# Reading a nanobody interface, one trial at a time

The target is a thioredoxin family protein from a Gemmatimonadota bacterium, possibly just one domain of it.

Target sequence: MKRAIELVYFEGCPHAIVARERVAEAMRSCGLQEEWTEWDLMDAKTPDWAKRFGSPTVLVDGEDVTGAGPGASAMACRADGAPSTSVIVKALVDW

Starting nanobody: QVQLVESGGGLVQPGRSLRLSCAASGYTISNYAMAWYRQAPGKQRELVASILVTGETMYADSVKGRFTISRDNGKNTVYLQMNSLKPEDTAVYYCNVVFYDYWGQGTQVTVSS

Structure prediction before any mutation:
């Protein structure tokens, strides 16, 4: 059974590369295939719901792993940066 | 077929210890994050302890310092050492692969005077 894992980002956000690396690491530590959906905020095909988030946002089953909702960071490079690997792991294992 | 069989439960007095075992067949536990869950009557199933592929462990606050999850990859078995048991630990205990959506029978742990 797979959880829905999504990365919302845009090119030029320095935290996006870090977030991608940490998602991969978290998934390896759980024994999951390193496969997730990426949503580029600069891509016209990216759905409108994703544009409510900033870069980078890691979603597990549609929920921001940091507990922050969509809002003030929409379409922005987030000041809080990439979530830590441990935060992503806790969301993946549903702590 | 993939199977997980929990064992080691029982009726014990408060303050005593139990060691639960979870024997796996049909897959290799070292490739997955494994967890123990418990469900008390009338409550939602809750995560108790997890062990990652890396060996890193995590615990619910209510059991931290009293319970220890471990695994023996050679026996394809996960353990839960439960020390200083309390009545609130009474539940059916299940092991599972994290994210797996099927459950065995579990093993009953009852802590009572």
């Amino acid at each position: 059974m797979k959880r829905a894992i999504e990365l919302v980002y845009f090119e030029g956000c320095p935290h996006a590369i870090v977030a991608r690396e940490r998602v991969a690491e978290a998934m390896r530590s759980c024994g999951l295939q390193e496969e997730w959906t990426e949503w580029d905020l600069m891509d016209a095909k990216t759905p409108d719901w994703a544009k409510r988030f900033g870069s980078p946002t890691v979603l597990v089953d549609g929920e921001d792993v940091t507990g922050a909702g969509p809002g003030a960071s929409a379409m922005a490079c987030r000041a809080d940066g990439a979530p830590s690997t441990s935060v992503i792991v806790k969301a993946l294992v549903d702590w | 077929q993939v199977q997980l069989v929990e064992s080691g439960g029982g009726l014990v007095q408060p303050g005593r210890s139990l060691r639960l075992s979870c024997a796996a067949s049909g897959y290799t536990i070292s490739n997955y994050a494994m967890a123990w869950y418990r469900q008390a009557p009338g409550k939602q199933r809750e995560l108790v302890a997890s062990i990652l592929v890396t060996g890193e462990t995590m615990y619910a606050d209510s059991v931290k310092g009293r319970f220890t999850i471990s695994r023996d990859n050679g026996k394809n078995t996960v353990y839960l050492q439960m020390n200083s048991l309390k009545p609130e630990d009474t539940a059916v205990y299940y092991c599972n692969v994290v994210f797996y959506d099927y459950w065995g029978q579990g093993t009953q742990v009852t802590v009572s005077s």

Residues are numbered sequentially along each chain, without an antibody scheme. All structures and binding outcomes here come from calculation, not experiment.

In the starting design, the nanobody's Ala33 (CDR1) and Leu52, Val53 and Thr54 (CDR2) gather around target Ser29 and Cys30, at a helix end. Leu52 also reaches target Val89. Its framework residues Leu47 and Ala60, with CDR2 residues Ser50 and Met58, meet target Trp95. From CDR3, Val98 touches target Val93, while Phe99 rests against target Arg3, Leu32, Leu92 and Val93.

Each trial alters the parent sequence, meaning the best design so far. Substitutions are always in the nanobody, and target residues are identified as such.

## Trial 1

Ala33 touches target Cys30 and shares a backbone hydrogen bond with it. What does A33L do?

Prediction: The variant ranks lower, and no reliable binding mode emerges. Leucine may be too long for this spot.

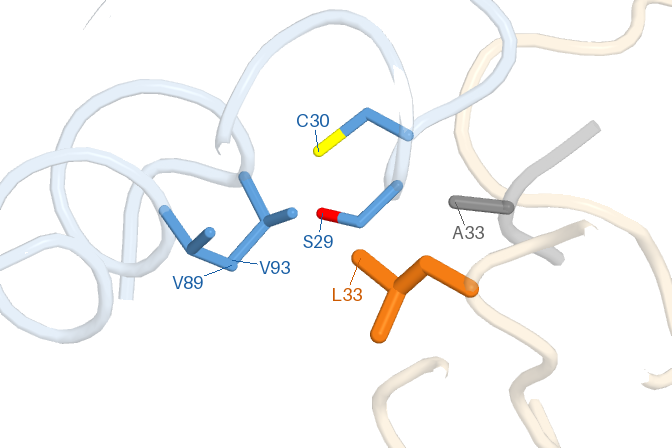
A33L near target Ser29, Cys30, Val89 and Val93, with the old side chain gray, the new one orange and target residues blue. Throughout, dashed lines are the polar contacts of just the one model drawn; the text counts only contacts that most of the models share.

## Trial 2

How does A33V fare at the same contact with target Cys30?

Prediction: It is strongly favored by the calculation and becomes the parent sequence. Val33 lacks the backbone hydrogen bond but touches both target Cys30 and Val93. Its compact, branched side chain probably fills a small hydrophobic gap.

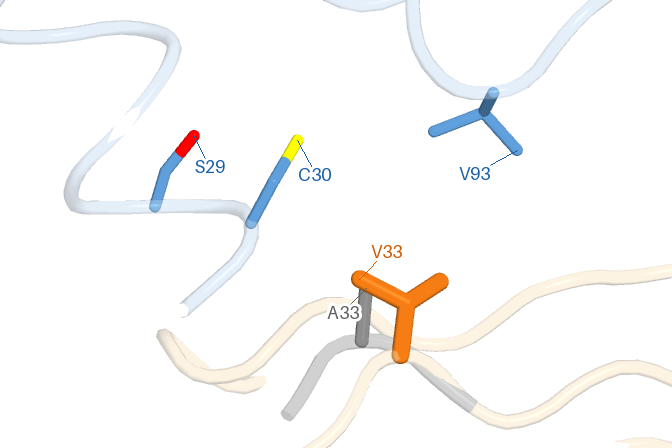
A33V beside target Ser29, Cys30 and Val93.

## Trial 3

Ser50 hydrogen-bonds to target Trp95, and Phe99 contacts target Arg3, Cys30, Leu32, Leu92 and Val93. What follows from S50R/F99M?

Prediction: The pair ranks far lower, with no dependable placement. Burying a charge or losing the aromatic ring could each be responsible.

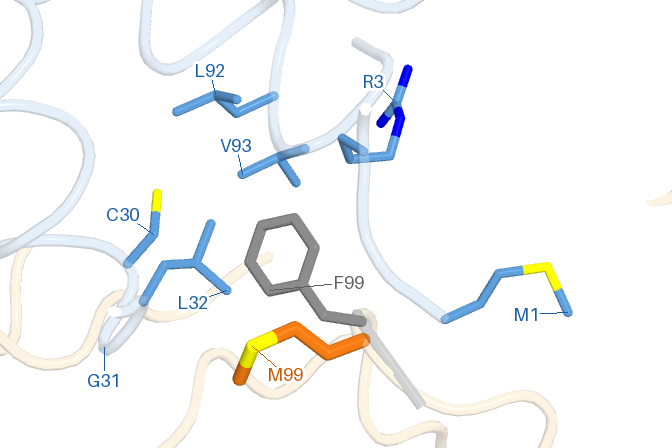
F99M overlaid on the parent's pose, near target Cys30, Leu32, Leu92 and Val93.

## Trial 4

Val53 touches target Ser29 and Cys30, forming a backbone hydrogen bond with the serine. Met58 lies against target Val89 and Trp95. How does V53G/M58R compare?

Prediction: It is disfavored by the calculation. The nanobody shifts, Gly53 makes no lasting contact, and Arg58 keeps only target Trp95. A new salt bridge from Glu56 to target Lys90 apparently cannot offset the lost packing and hydrogen bonds.

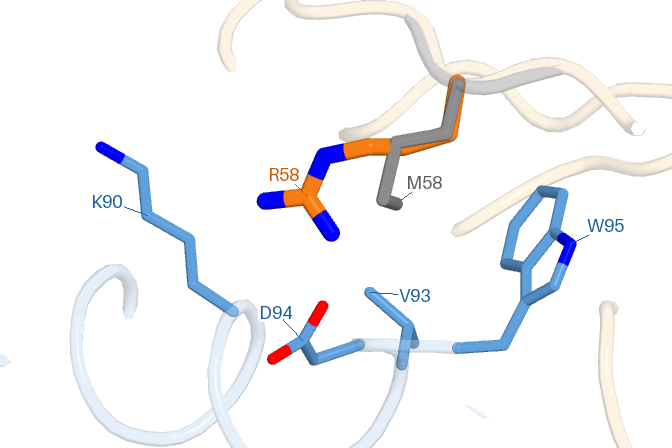
M58R near target Lys90, Asp94 and Trp95, with the parent overlaid on the new pose.

## Trial 5

Leu52 contacts target Val89, while Tyr59 only grazes target Trp95. What is the effect of L52S/Y59H?

Prediction: Predicted affinity decreases sharply. His59 remains peripheral, Ser52 loses steady contact, and the hydrogen bonds from Ser50 and Val53 disappear. Removing leucine's hydrophobic bulk is the likelier cause, though it is not tested alone.

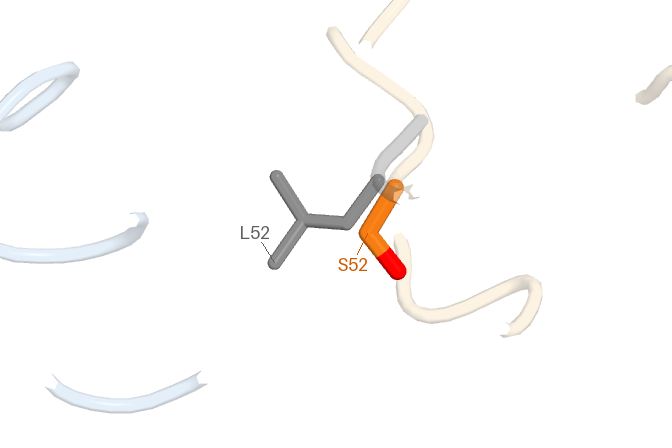
L52S with the parent overlaid on the new pose and no target residue close enough to draw.

## Trial 6

Val33 and Phe99 both touch target Cys30 and Val93. What happens with V33I/F99W?

Prediction: The combination is predicted to be very harmful, and its pose is uncertain. Both side chains grow, so they may crowd the same patch.

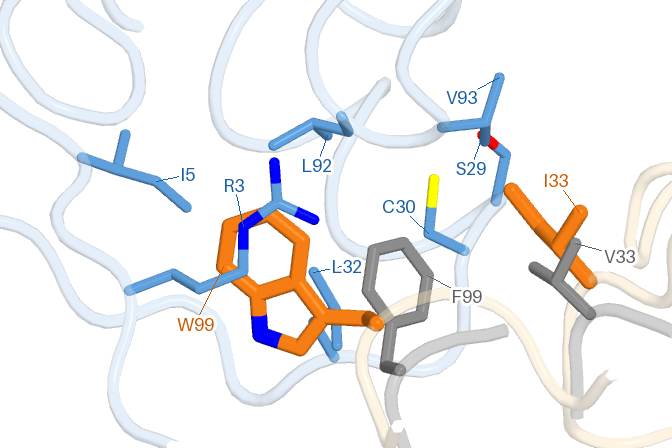
V33I/F99W near target Cys30, Leu32, Leu92 and Val93.

## Trial 7

Ile29, in CDR1, has no stable target contact, whereas Val33 meets target Cys30 and Val93. How does I29V/V33F rank?

Prediction: It ranks much lower, without a trustworthy pose. An oversized Phe33 would echo the leucine result, although Val29 might also disturb the loop.

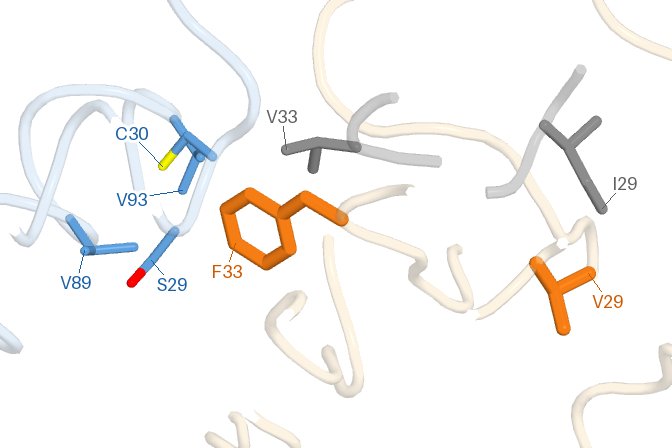
I29V/V33F, shown with target Ser29, Cys30, Val89 and Val93.

## Trial 8

Val53 sits against target Ser29 and Cys30, and Val98 against target Val93. What does V53Q/V98M bring?

Prediction: Predicted affinity decreases. Gln53 hydrogen-bonds to target Ser29 and Met98 still reaches target Val93, but the nanobody moves and Ser50 loses its hydrogen bond. The longer side chains may fit only by displacing other contacts.

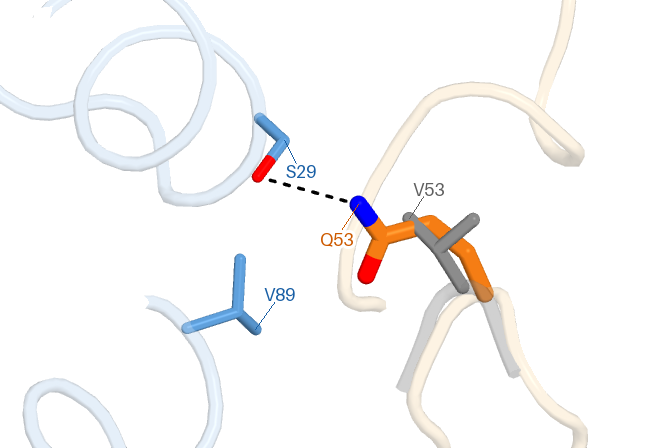
V53Q near target Ser29 and Val89, with the parent overlaid on the new pose.

## Trial 9

Val33 and Phe99 share the patch around target Cys30 and Val93. What comes of V33E/F99W?

Prediction: The calculation strongly disfavors it and finds no convincing pose. Glutamate would be costly to bury among nonpolar groups, and tryptophan may add crowding.

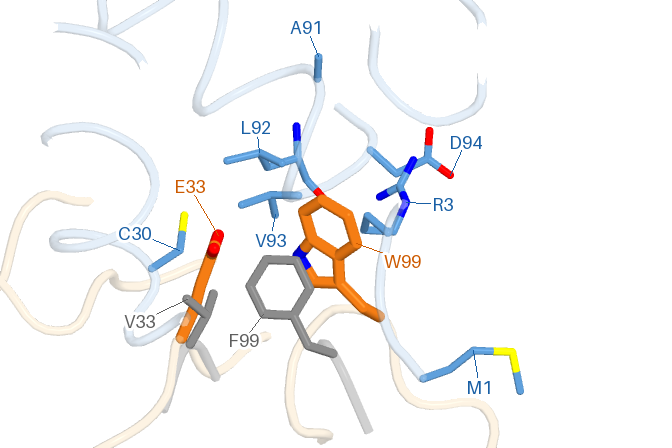
V33E/F99W overlaid on the parent's pose, near target Cys30, Leu92 and Val93.

## Trial 10

The nanobody's Tyr32 (CDR1) makes no sustained target contact, and Tyr100 (CDR3) just brushes target Met1. Does Y32G/Y100E matter?

Prediction: The pair ranks higher and becomes the parent sequence. Gly32 grazes target Cys30 and Glu100 grazes target Met1, while Val98 loosens from target Val93 and Phe99 leaves target Arg3. These contacts do not explain the gain.

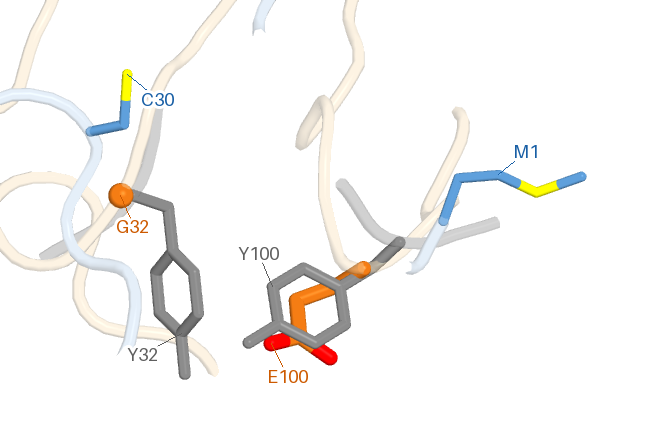
Y32G/Y100E near target Met1 and Cys30.

## Trial 11

Thr54 touches target Ser29, and Val98 now only skims target Met1 and Val93. How does T54H/V98Y perform?

Prediction: It is predicted to be very harmful. His54 retains target Ser29, while Tyr98 contacts target Val93 and hydrogen-bonds to the backbone of target Asp94. Ser50, however, packs less against target Trp95, perhaps because the added bulk changes the fit.

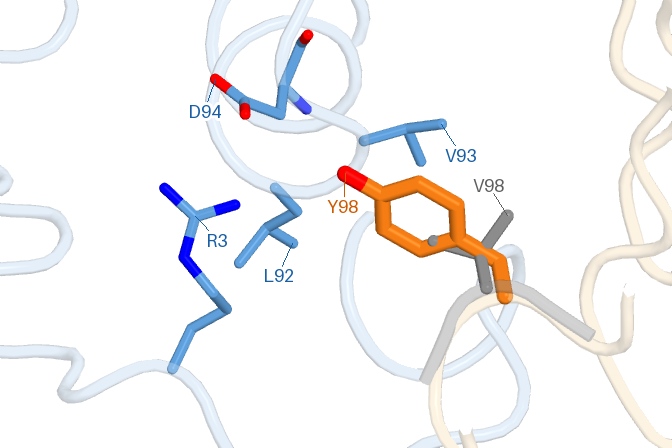
V98Y near target Arg3, Leu92, Val93 and Asp94.

## Trial 12

Given Val98's light contact with target Met1 and Val93, what does V98L alone do?

Prediction: It ranks lower. Leu98 and Met58 both gain contact with target Val93, but Ser50 again loses packing against target Trp95. Extra size here seems to trade one contact for another.

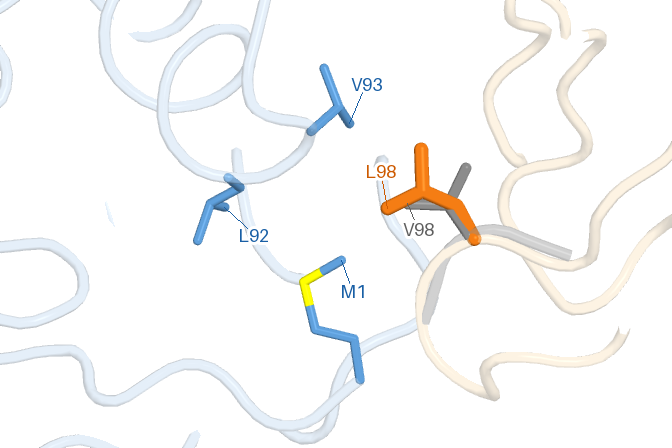
V98L near target Met1, Leu92 and Val93.

## Trial 13

Met58 touches target Val89 and Trp95. Phe99 covers target Cys30, Leu32, Leu92 and Val93, with a backbone hydrogen bond to target Met1. What about M58F/F99Q?

Prediction: Predicted affinity decreases greatly, and no pose is reliable. Polar glutamine is probably a poor match for that hydrophobic cluster, though the rigid Phe58 may contribute.

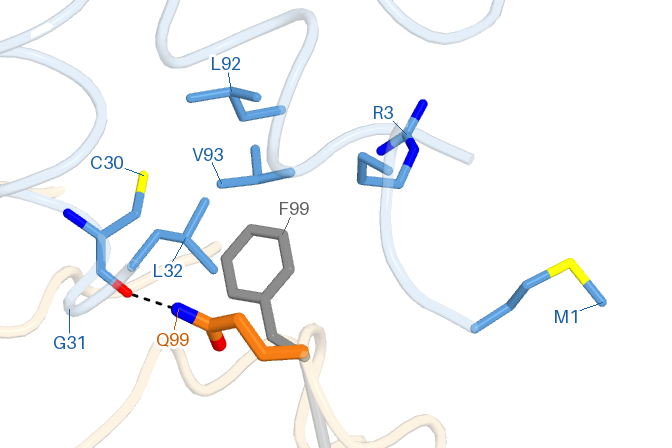
F99Q near target Met1, Cys30, Leu32, Leu92 and Val93.

## Trial 14

Ser50 hydrogen-bonds to target Trp95, and Phe99 occupies the cluster around target Leu92 and Val93. How does S50F/F99Y compare?

Prediction: It ranks far lower. Phe50 contacts target Val89, Val93 and Trp95 but cannot supply serine's hydrogen bond. Tyr99 hydrogen-bonds to the backbone of target Leu92 and loses target Val93. Either the bulk at 50 or the hydroxyl at 99 may strain the fit.

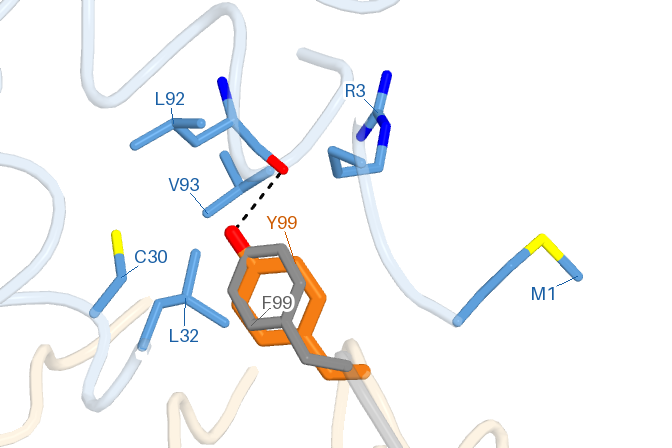
F99Y near target Met1, Cys30, Leu32, Leu92 and Val93.

## Trial 15

Leu52 spans target Ser29 and Val89, while Val98 grazes target Met1 and Val93. What results from L52S/V98Y?

Prediction: The pair is heavily disfavored by the calculation. Ser52 hardly reaches target Ser29. Tyr98 contacts target Met1 and Val93, hydrogen-bonding to the latter's backbone. Lost packing at 52 and excess bulk at 98 are both plausible causes.

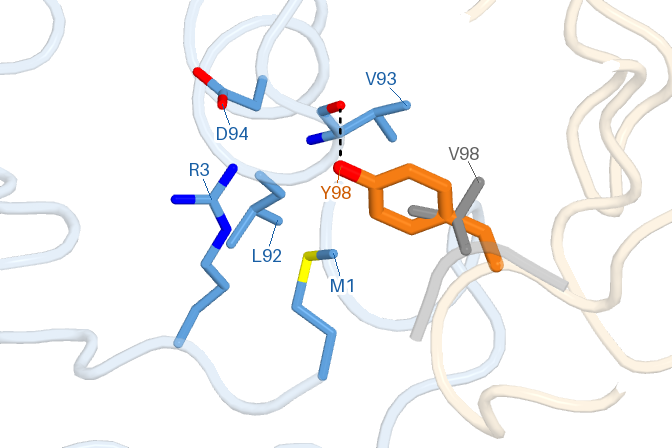
V98Y near target Met1, Leu92, Val93 and Asp94.

## Trial 16

With Leu52 lying between target Ser29 and Val89, what does L52W do?

Prediction: Predicted affinity decreases steeply. Trp52 keeps both contacts and adds target Ser86, but Ser50 loses its hydrogen bond and packing with target Trp95. The large ring may wedge the surfaces apart.

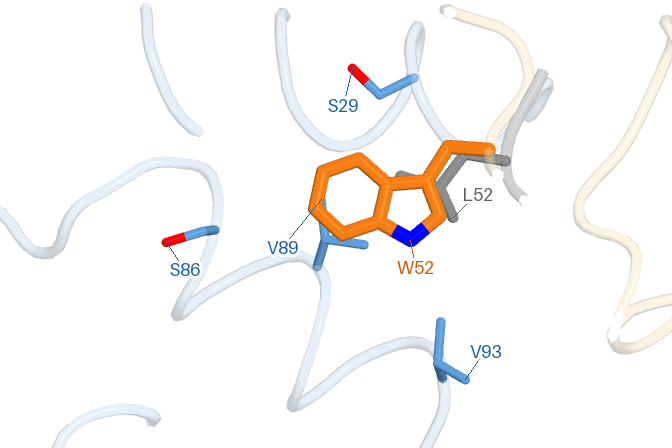
L52W near target Ser29, Ser86, Val89 and Val93.

## Trial 17

Asn31, in CDR1, brushes target Gly31, while Ser50 touches and hydrogen-bonds to target Trp95. How does N31D/S50I fare?

Prediction: The pair is predicted to be helpful and is carried forward. Asp31 has no steady contact. Ile50 lies against target Val93 and Trp95, and Val98 regains target Val93, although Val53 packs less against target Ser29. Moderate hydrophobic bulk at 50 plausibly outweighs the lost hydrogen bond, but neither substitution is tested alone.

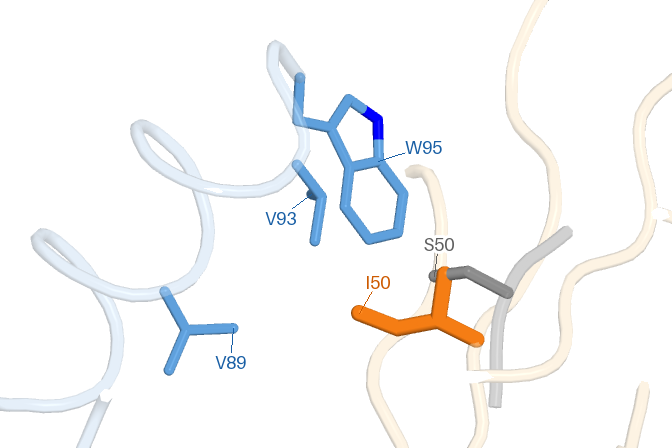
S50I near target Val89, Val93 and Trp95.

## The resulting design

The best design carries N31D/Y32G/A33V/S50I/Y100E. It ranks far higher than the start, and its interface is predicted with confidence.

Final sequence: QVQLVESGGGLVQPGRSLRLSCAASGYTISDGVMAWYRQAPGKQRELVAIILVTGETMYADSVKGRFTISRDNGKNTVYLQMNSLKPEDTAVYYCNVVFEDYWGQGTQVTVSS

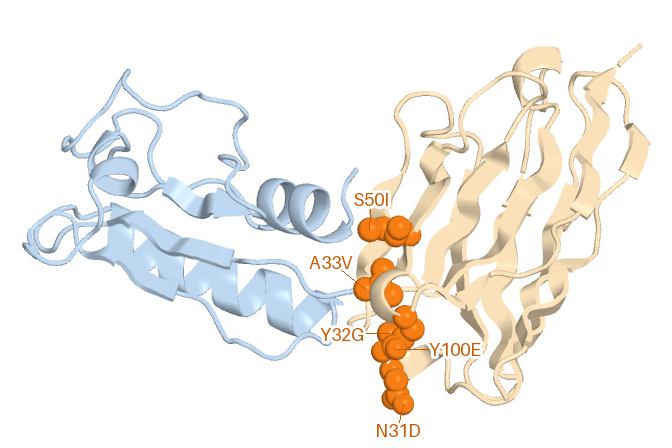
The final complex, with the target pale blue, the nanobody pale orange and side chains that differ from the start as orange spheres.

## What this target wants

The predictions favor closely sized hydrophobic side chains against target Cys30, Val89, Leu92, Val93 and Trp95. The clearest preference is valine at nanobody position 33, which outranks both alanine and leucine. Leucine suits position 52, between target Ser29 and Val89, and valine suits position 98, beside target Val93.

Paired substitutions give less direct support for isoleucine at 50 and methionine at 58, which join Leu47 around target Trp95, and for Val53 and Thr54 at target Ser29. Phe99 covers the cluster of target Cys30, Leu32, Leu92 and Val93, and every variant replacing it ranks far lower, though always with a second change. Asp31, Gly32 and Glu100 accompany predicted gains without a clear role in contact.

The calculations argue against larger side chains at 33, 52 and 98 and, more tentatively, against serine at 52 or charged or aromatic residues at 50. An added hydrogen bond or salt bridge is no guarantee of a predicted gain, especially when existing contacts are lost to make it.